Designing a minibinder against a Flavobacterium peroxiredoxin

An aspartate stands out in this site, a charged strand residue with hydrophobic and aromatic side chains nearby. It belongs to our target, a peroxiredoxin family protein from Flavobacterium. All structures and binding outcomes here are computed, and none is an experimental measurement.

Target sequence: MNQNHTYGILGQIAPRWEVSHWINKYGELDNSIKFENYVGRIKVLFFFQNWCQGCHSVGFPSLVRMVTALGDTKDISFFAIQTVFEGQSQNTVEKTAINQTKYNLKIPFGHDSGDASTHFISKTMSAYRTGGTPWFVVIDRKGIVIFNDFHINSQNAIQYLQAL

Starting binder, 68 residues: QNPYFESQYQKLKERIKKSGDKKLLRLLEEMYRRHPKQLELIIDYLLEMSIEELKEYFEQRFEDRYSQ

Modelled complex:
């Protein structure tokens, strides 16, 4: 039985990250990046796949707007993760870095294509019960998921997050 | 404190009321009560959806599915 029946984990404690490959905001490999380093901060996660049309047409533009407005806010951290669940030959780890450069996003980027135990389906996708990509998650300072959905209104998000 | 959100929410609620789908209305009201920030951050996208798309959207986010 498929547990992805119901999308999202709204109101639940955010899972720790099982992402095997991270690059820092400078594009350098940095596998010291982990959830525990950001406890107490608001975290905004964006999940994408390189071949995903909606990620490029809507998702990344929304992320760029939020990072531009809030990127210097010390209590808010932004992350993009390629959560691969299909198109493995096209949604590669190299494309994770390419998209960081393409969108000029000075934030950490992760790559999660799962492993044999998950049939090469992203562990992050399963943990956050996403419906696919694009996908946004907002985690509050207590570690609770307060937003979990395909799209986020970037203007409303900027106003809300600045007030926290 | 967000009059814009409240206005958009009432627009969506009235559309759902006009459709006659009482279960969809209950699901909207439950999300508003339990997770208002989820709605606030996505409301404008929901307003662009058809009633059928709204049914699918809310059913995918609640385990209480229509039976029969």
């Amino acid at each position: 039985m498929n547990q992805n029946h119901t999308y999202g984990i709204l109101g639940q404690i955010a899972p720790r990250w099982e992402v095997s490959h991270w690059i820092n905001k400078y594009g350098e490999l940095d596998n010291s990046i982990k959830f525990e380093n950001y406890v107490g901060r608001i975290k905004v996660l964006f999940f994408f796949q390189n071949w995903c049309q909606g990620c490029h047409s809507v998702g990344f533009p929304s992320l760029v707007r939020m990072v531009t407005a809030l990127g210097d806010t010390k209590d808010i951290s932004f992350f993009a993760i390629q959560t691969v669940f299909e198109g493995q030959s096209q949604n590669t780890v190299e494309k994770t870095a390419i998209n960081q450069t393409k969108y000029n996003l000075k934030i950490p980027f992760g790559h999660d294509s799962g492993d044999a135990s998950t049939h090469f389906i992203s562990k992050t996708m399963s943990a956050y019960r996403t419906g696919g990509t694009p996908w946004f998650v907002v985690i509050d300072r207590k570690g609770i998921v307060i937003f979990n959905d395909f799209h986020i209104n970037s203007q409303n998000a900027i106003q809300y997050l600045q007030a926290l | 404190q967000n009059p814009y959100f409240e206005s958009q929410y009432q627009k969506l609620k009235e559309r759902i009321k006009k459709s006659g789908d009482k279960k969809l209305l209950r699901l909207l009201e439950e999300m508003y009560r339990r997770h208002p920030k989820q709605l606030e951050l996505i409301i404008d996208y929901l307003l662009e959806m058809s009633i059928e798309e709204l049914k699918e959207y809310f059913e995918q986010r609640f385990e209480d599915r229509y039976s029969q």

That aspartate is the target's Asp149, initially met by the binder's Gln38, Tyr57 and Arg61. Binder helix 3 lies across the target's Phe147, Ile152 and the helix bearing Asn156 and Tyr160, while binder helix 4 reaches the target's N-terminal loop. Each design puts swaps into the parent sequence, meaning the best one so far.

1. With E40L+R61H, predicted association is strongly favored over the starting binder. Leu40 keeps the backbone hydrogen bond to target Asn156 and adds packing against target Tyr160, whose ring plausibly suits leucine better than a carboxylate. His61 trades arginine's salt bridge with target Asp149 for a hydrogen bond. Either swap could drive the gain, and both are carried forward.

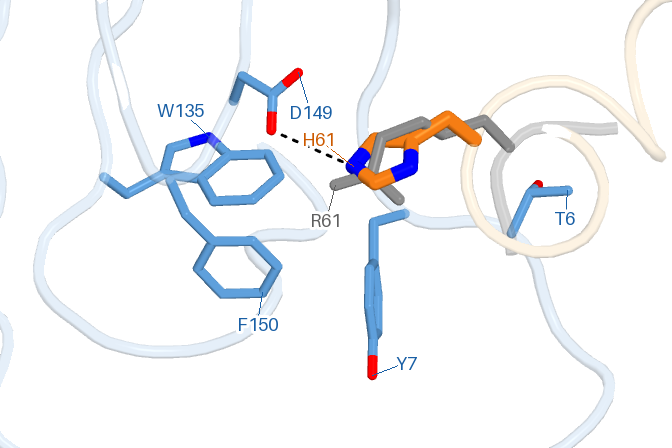
R61H near target Tyr7, Trp135, Asp149 and Phe150, with the old side chain gray, the new one orange and target residues blue. Throughout, dashed lines are the polar contacts of just the one model drawn; the description keeps to bonds found in a majority of the models.

2. Given Y45M+D64S, the binder is predicted to bind less readily. Its Tyr45 spans target His151, Ile152 and Asn153, whereas methionine reaches only His151, and Ser64 merely grazes target Thr6. Binder Ile42 and His61 also lose hold of target Asp149. A broad ring may cover this loop better than a flexible chain. The parent sequence stays.

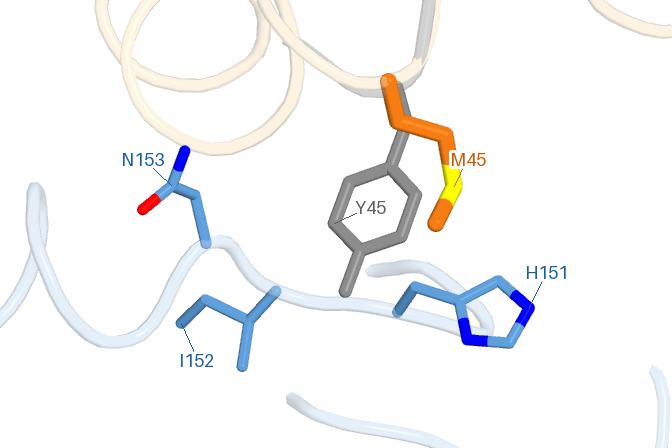
Y45M beside target His151, Ile152 and Asn153.

3. The H35N+I42V variant loses a great deal of predicted affinity and is dropped. In the parent sequence, His35 rests on target Leu10 and Ile42 on target Phe147, Asp149 and His151. Both replacements are smaller and could leave gaps, but the variant cannot be placed reliably enough to check.

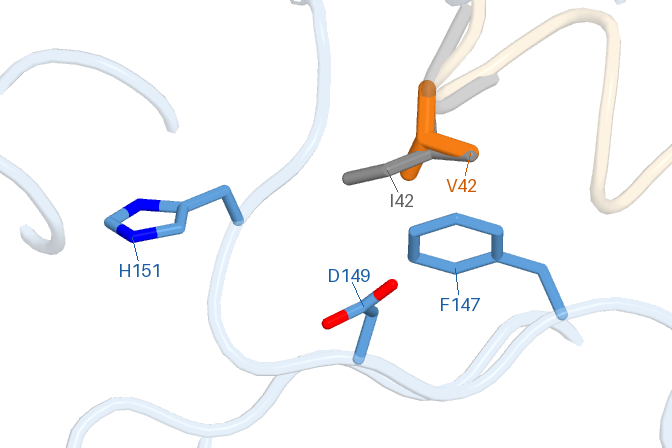
I42V with target Phe147, Asp149 and His151.

4. The Y4A+K37D mutant should bind less avidly than the parent sequence, the model says. Ala4 gives up a faint touch on target Asn156. Asp37 retains lysine's contacts with target Ile146 and Tyr160 and even hydrogen-bonds to the latter. Perhaps a short, charged side chain is costly to shield from water here. Neither swap is kept.

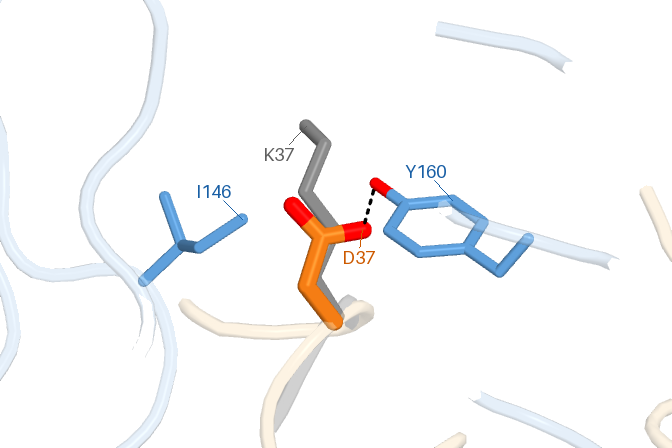
K37D beside target Ile146 and Tyr160.

5. In the modelled complex, Y4W+L41M binds far less favorably and is discarded. Trp4 makes fuller contact with target Asn156 than tyrosine does. Met41 keeps leucine's contacts with target Phe147, Ile152 and Ala157 but shifts from Asn156 to Tyr160, and binder Ile42 leaves target Phe147. Leucine's branched shape may fit this pocket better, though Trp4 could share the blame.

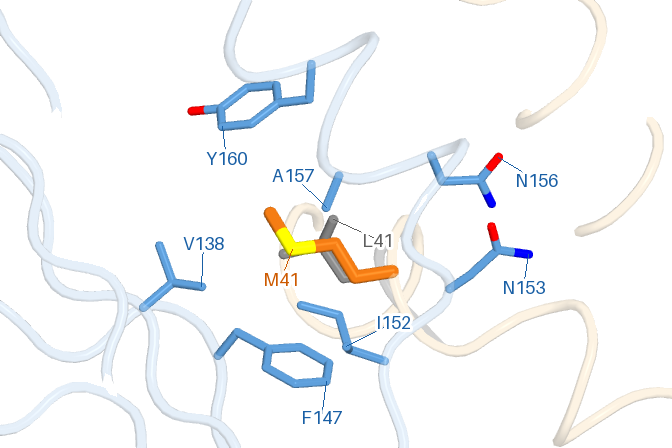
L41M among target Phe147, Ile152, Asn156, Ala157 and Tyr160.

6. Next comes H61F+F62V, and predicted binding declines. Phenylalanine cannot make the hydrogen bond from binder His61 to target Asp149, and leans on target Leu10 instead. Val62 no longer brushes target Thr6, and the backbone bond from binder Gln60 to target Tyr7 disappears. Helix 4 may be less well anchored, so the parent sequence stands.

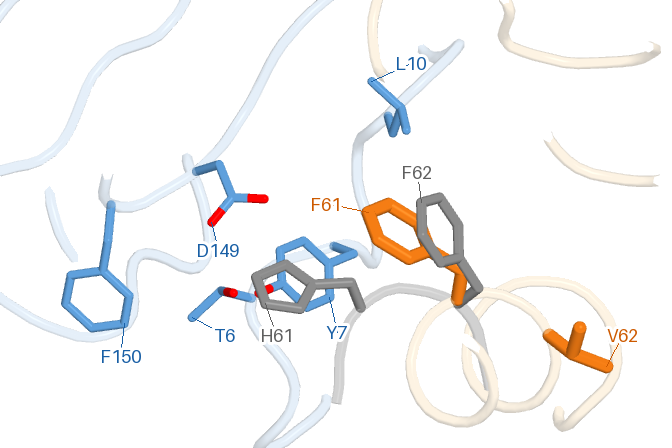
H61F+F62V near target Thr6, Tyr7, Leu10 and Asp149.

7. For Y4E+K37I+E59D+F62Y, predicted association is favored over the parent sequence. Ile37 meets the same target residues as lysine, Ile146 and Tyr160, with an uncharged side chain that plausibly suits them better. Glu4 has no stable contact, while Asp59 and Tyr62 only skim the target's N-terminal loop. The contacts single out no swap, and all four are carried forward.

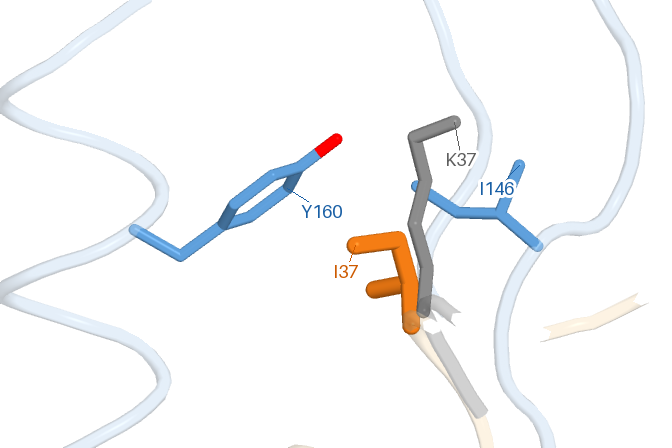
K37I against target Ile146 and Tyr160.

8. With I37V+I42L, the binder is expected to bind about as before. Val37 still meets target Ile146 and Tyr160, and Leu42 adds target Phe147 to its Asp149 and His151 contacts. Binder Gln38 loses its backbone bond to target Ile146. These similar aliphatic side chains seem tolerated, at least together, but the parent sequence is retained.

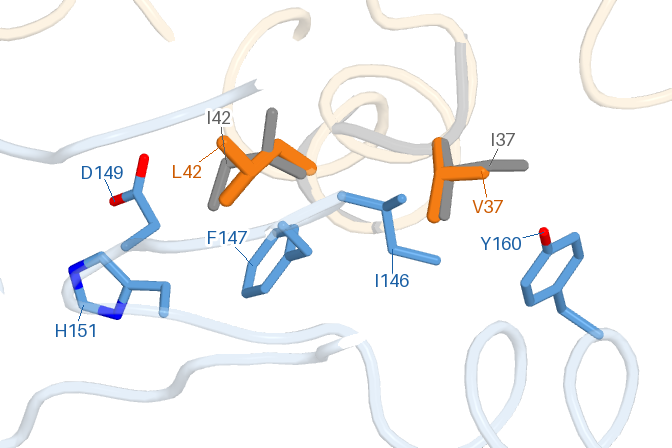
I37V+I42L with target Ile146, Phe147, Asp149, His151 and Tyr160.

9. The M31L+R65I variant gains predicted affinity and becomes the parent sequence. Leu31 just reaches target Leu10, which methionine does not, and binder position 65 has no lasting contact before or after. Meanwhile, binder His61 gains packing against target Trp135 and Phe150. The benefit may therefore be indirect, through how the helices settle.

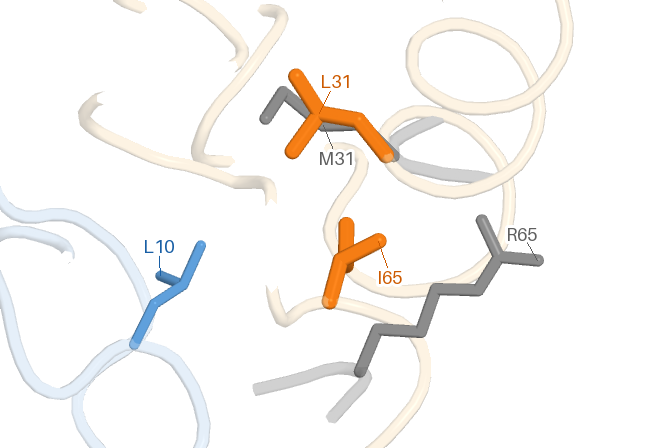
M31L+R65I, with target Leu10 drawn.

10. By prediction, the L31Y+Q38Y mutant should bind far less avidly, so it is set aside. Tyr31 grazes target Leu10 much as leucine does. Tyr38 preserves glutamine's hydrogen bonds to target Asn148 and Asp149 but loses the backbone bond to Ile146. Binder Gln60 also loses its bond to target Tyr7, and His61 leaves target Tyr7 and Trp135, suggesting that added bulk displaces helix 4.

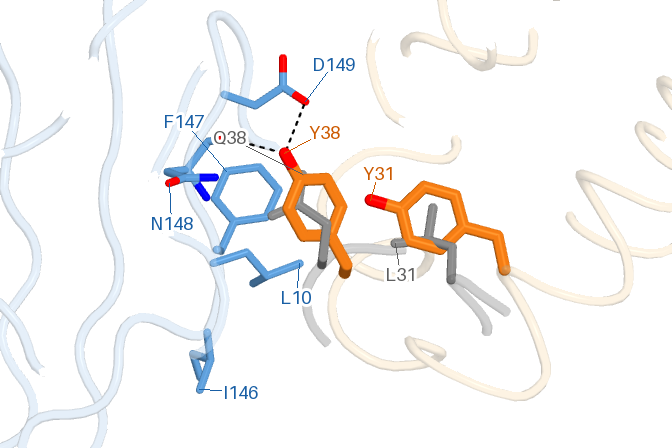
L31Y+Q38Y near target Leu10, Ile146, Phe147, Asn148 and Asp149.

11. In the computed complex, L31A+D59N binds less favorably than the parent sequence, which stays. Ala31 falls short of target Leu10, and Asn59 skims target Thr6 as aspartate does. Binder His61 slips off target Tyr7 and Trp135, and Ile37 moves from target Tyr160 to Leu164. Removing leucine may loosen the packing behind the interface.

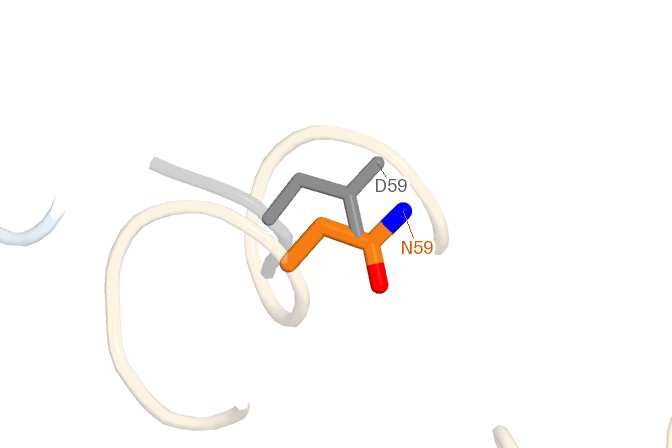
D59N, with no target residue near enough to draw.

12. The swaps L41Y+E63K bring a predicted decline and are not kept. Tyr41 contacts the same pocket residues as leucine, and Lys63 sits more firmly against target Thr6 than glutamate. Binder Gln38 loses its bond to target Ile146, and Ile42 exchanges target His151 for Phe147. The larger ring may strain the fit, but the contacts give no clear explanation.

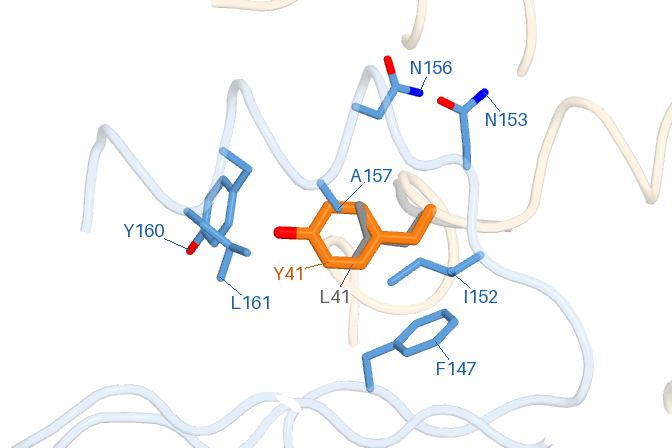
L41Y among target Phe147, Ile152, Asn156, Ala157 and Tyr160.

13. For L31M+D59F, modelled association is disfavored, leaving the parent sequence in place. Phe59 reaches target Asn4 instead of Thr6, and binder Glu63 gains a salt bridge with target Arg129. However, Met31 misses target Leu10, and binder His61 loses target Tyr7, Trp135 and Phe150. The new peripheral contacts apparently fail to compensate.

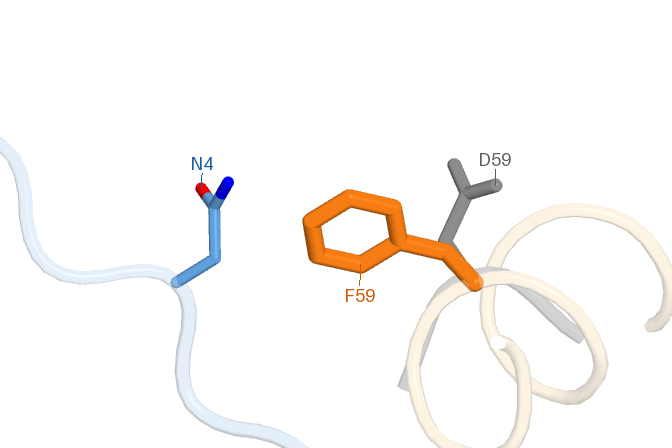
D59F beside target Asn4.

14. Carrying L41V+Y45N, the binder is predicted to bind far less readily, and the swaps are dropped. Leu41 normally fills the pocket at target Phe147 and Ile152, while Tyr45 covers target His151. Shrinking both probably removes much of helix 3's grip, although the model finds no dependable arrangement to inspect.

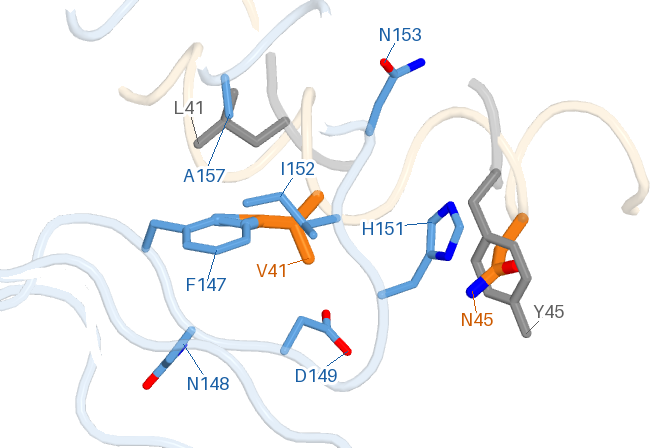
L41V+Y45N near target Phe147, His151, Ile152, Asn153 and Ala157.

15. The L40T+Q60N variant loses predicted affinity and is not adopted. Asn60 preserves glutamine's backbone bond and packing with target Tyr7. Thr40 keeps its backbone bond to target Asn156 and still touches Tyr160, but loses leucine's packing against Asn156. Binder Ile37 also leaves target Tyr160, so thinner hydrophobic cover on this helix is a plausible cause.

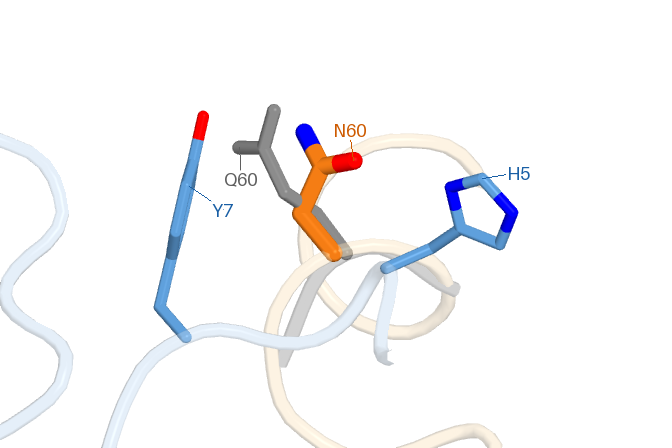
Q60N beside target His5 and Tyr7.

16. The I37S+Q38L+D44Y+Q60I mutant is expected to bind far less avidly and is discarded. Ser37 offers little hydrophobic surface to target Ile146 and Tyr160. Leu38 cannot form glutamine's side-chain hydrogen bonds, Tyr44 replaces the aspartate bonded to target Asn153, and Ile60 alters a contact with target Tyr7. With no trustworthy complex, these effects cannot be separated.

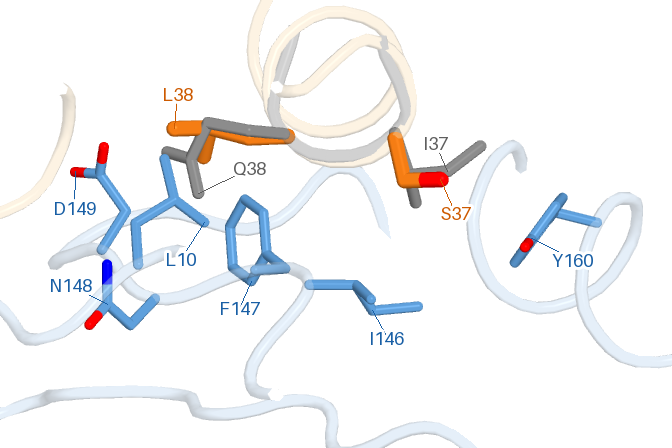
I37S+Q38L laid onto the earlier design's pose, near target Ile146, Phe147, Asp149 and Tyr160.

17. In the modelled complex, Q60E+Y66F binds about as favorably as the parent sequence, which is retained. Glu60 keeps the packing and backbone bond with target Tyr7, as suits a side chain of nearly identical shape. Binder position 66 has no steady contact either way. Binder His61 loses target Trp135, so that contact alone seems not to be decisive.

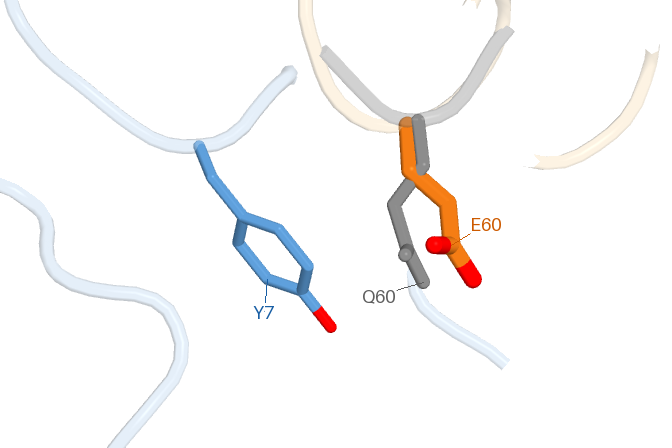
Q60E against target Tyr7.

18. With Q38Y+I42L, the predicted result is a large decline. Tyr38 again keeps hydrogen bonds to target Asn148 and Asp149 but not Ile146, and Leu42 trades target His151 for Phe147. Binder His61 loses target Tyr7, Trp135 and Phe150. Since Leu42 is tolerated in design 8 and Tyr38 also features in design 10, suspicion falls on the bulky tyrosine. Neither swap is kept.

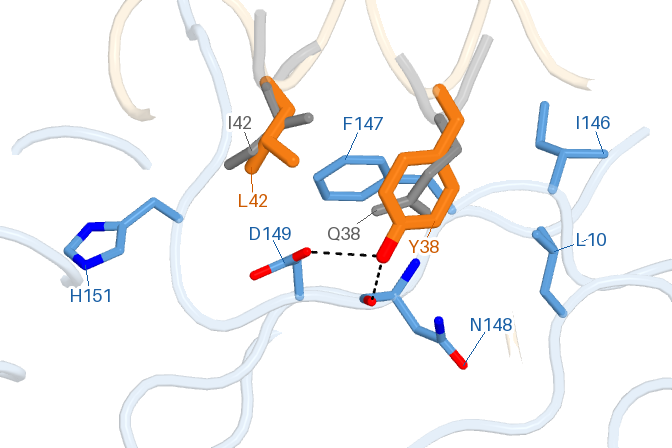
Q38Y+I42L near target Ile146, Phe147, Asn148, Asp149 and His151.

The best overall is design 9, carrying Y4E+M31L+K37I+E40L+E59D+R61H+F62Y+R65I. It has a confidently modelled interface and is predicted to bind far better than the start.

Final sequence: QNPEFESQYQKLKERIKKSGDKKLLRLLEELYRRHPIQLLLIIDYLLEMSIEELKEYFDQHYEDIYSQ

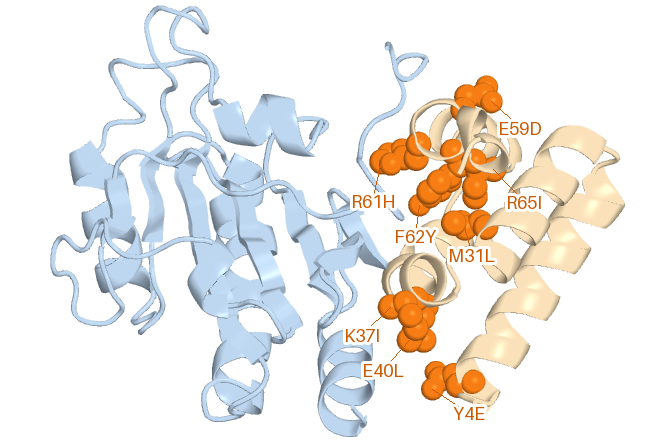
The final complex, target pale blue and binder pale orange, with side chains that differ from the start as orange spheres.

So what does this target want? Swaps always come in groups here, so position-level preferences are inferences. On binder helix 3, the predictions favor leucine at 41 for the target's Phe147/Ile152 pocket, leucine at 40 and isoleucine or valine at 37 beside target Tyr160, and isoleucine or leucine at 42. Binder Tyr45 covers target His151, while His35 and, lightly, Leu31 meet target Leu10.

The favored polar anchors are binder Gln38 and Tyr57 at target Asp149, Asp44 at target Asn153, and glutamine or glutamate at 60 along target Tyr7. Histidine at binder position 61 suits the target's Tyr7, Trp135 and Phe150. The predictions argue against tyrosine at binder position 38, replacing Leu41, shrinking several interface side chains together, and adding peripheral contacts at the expense of central ones.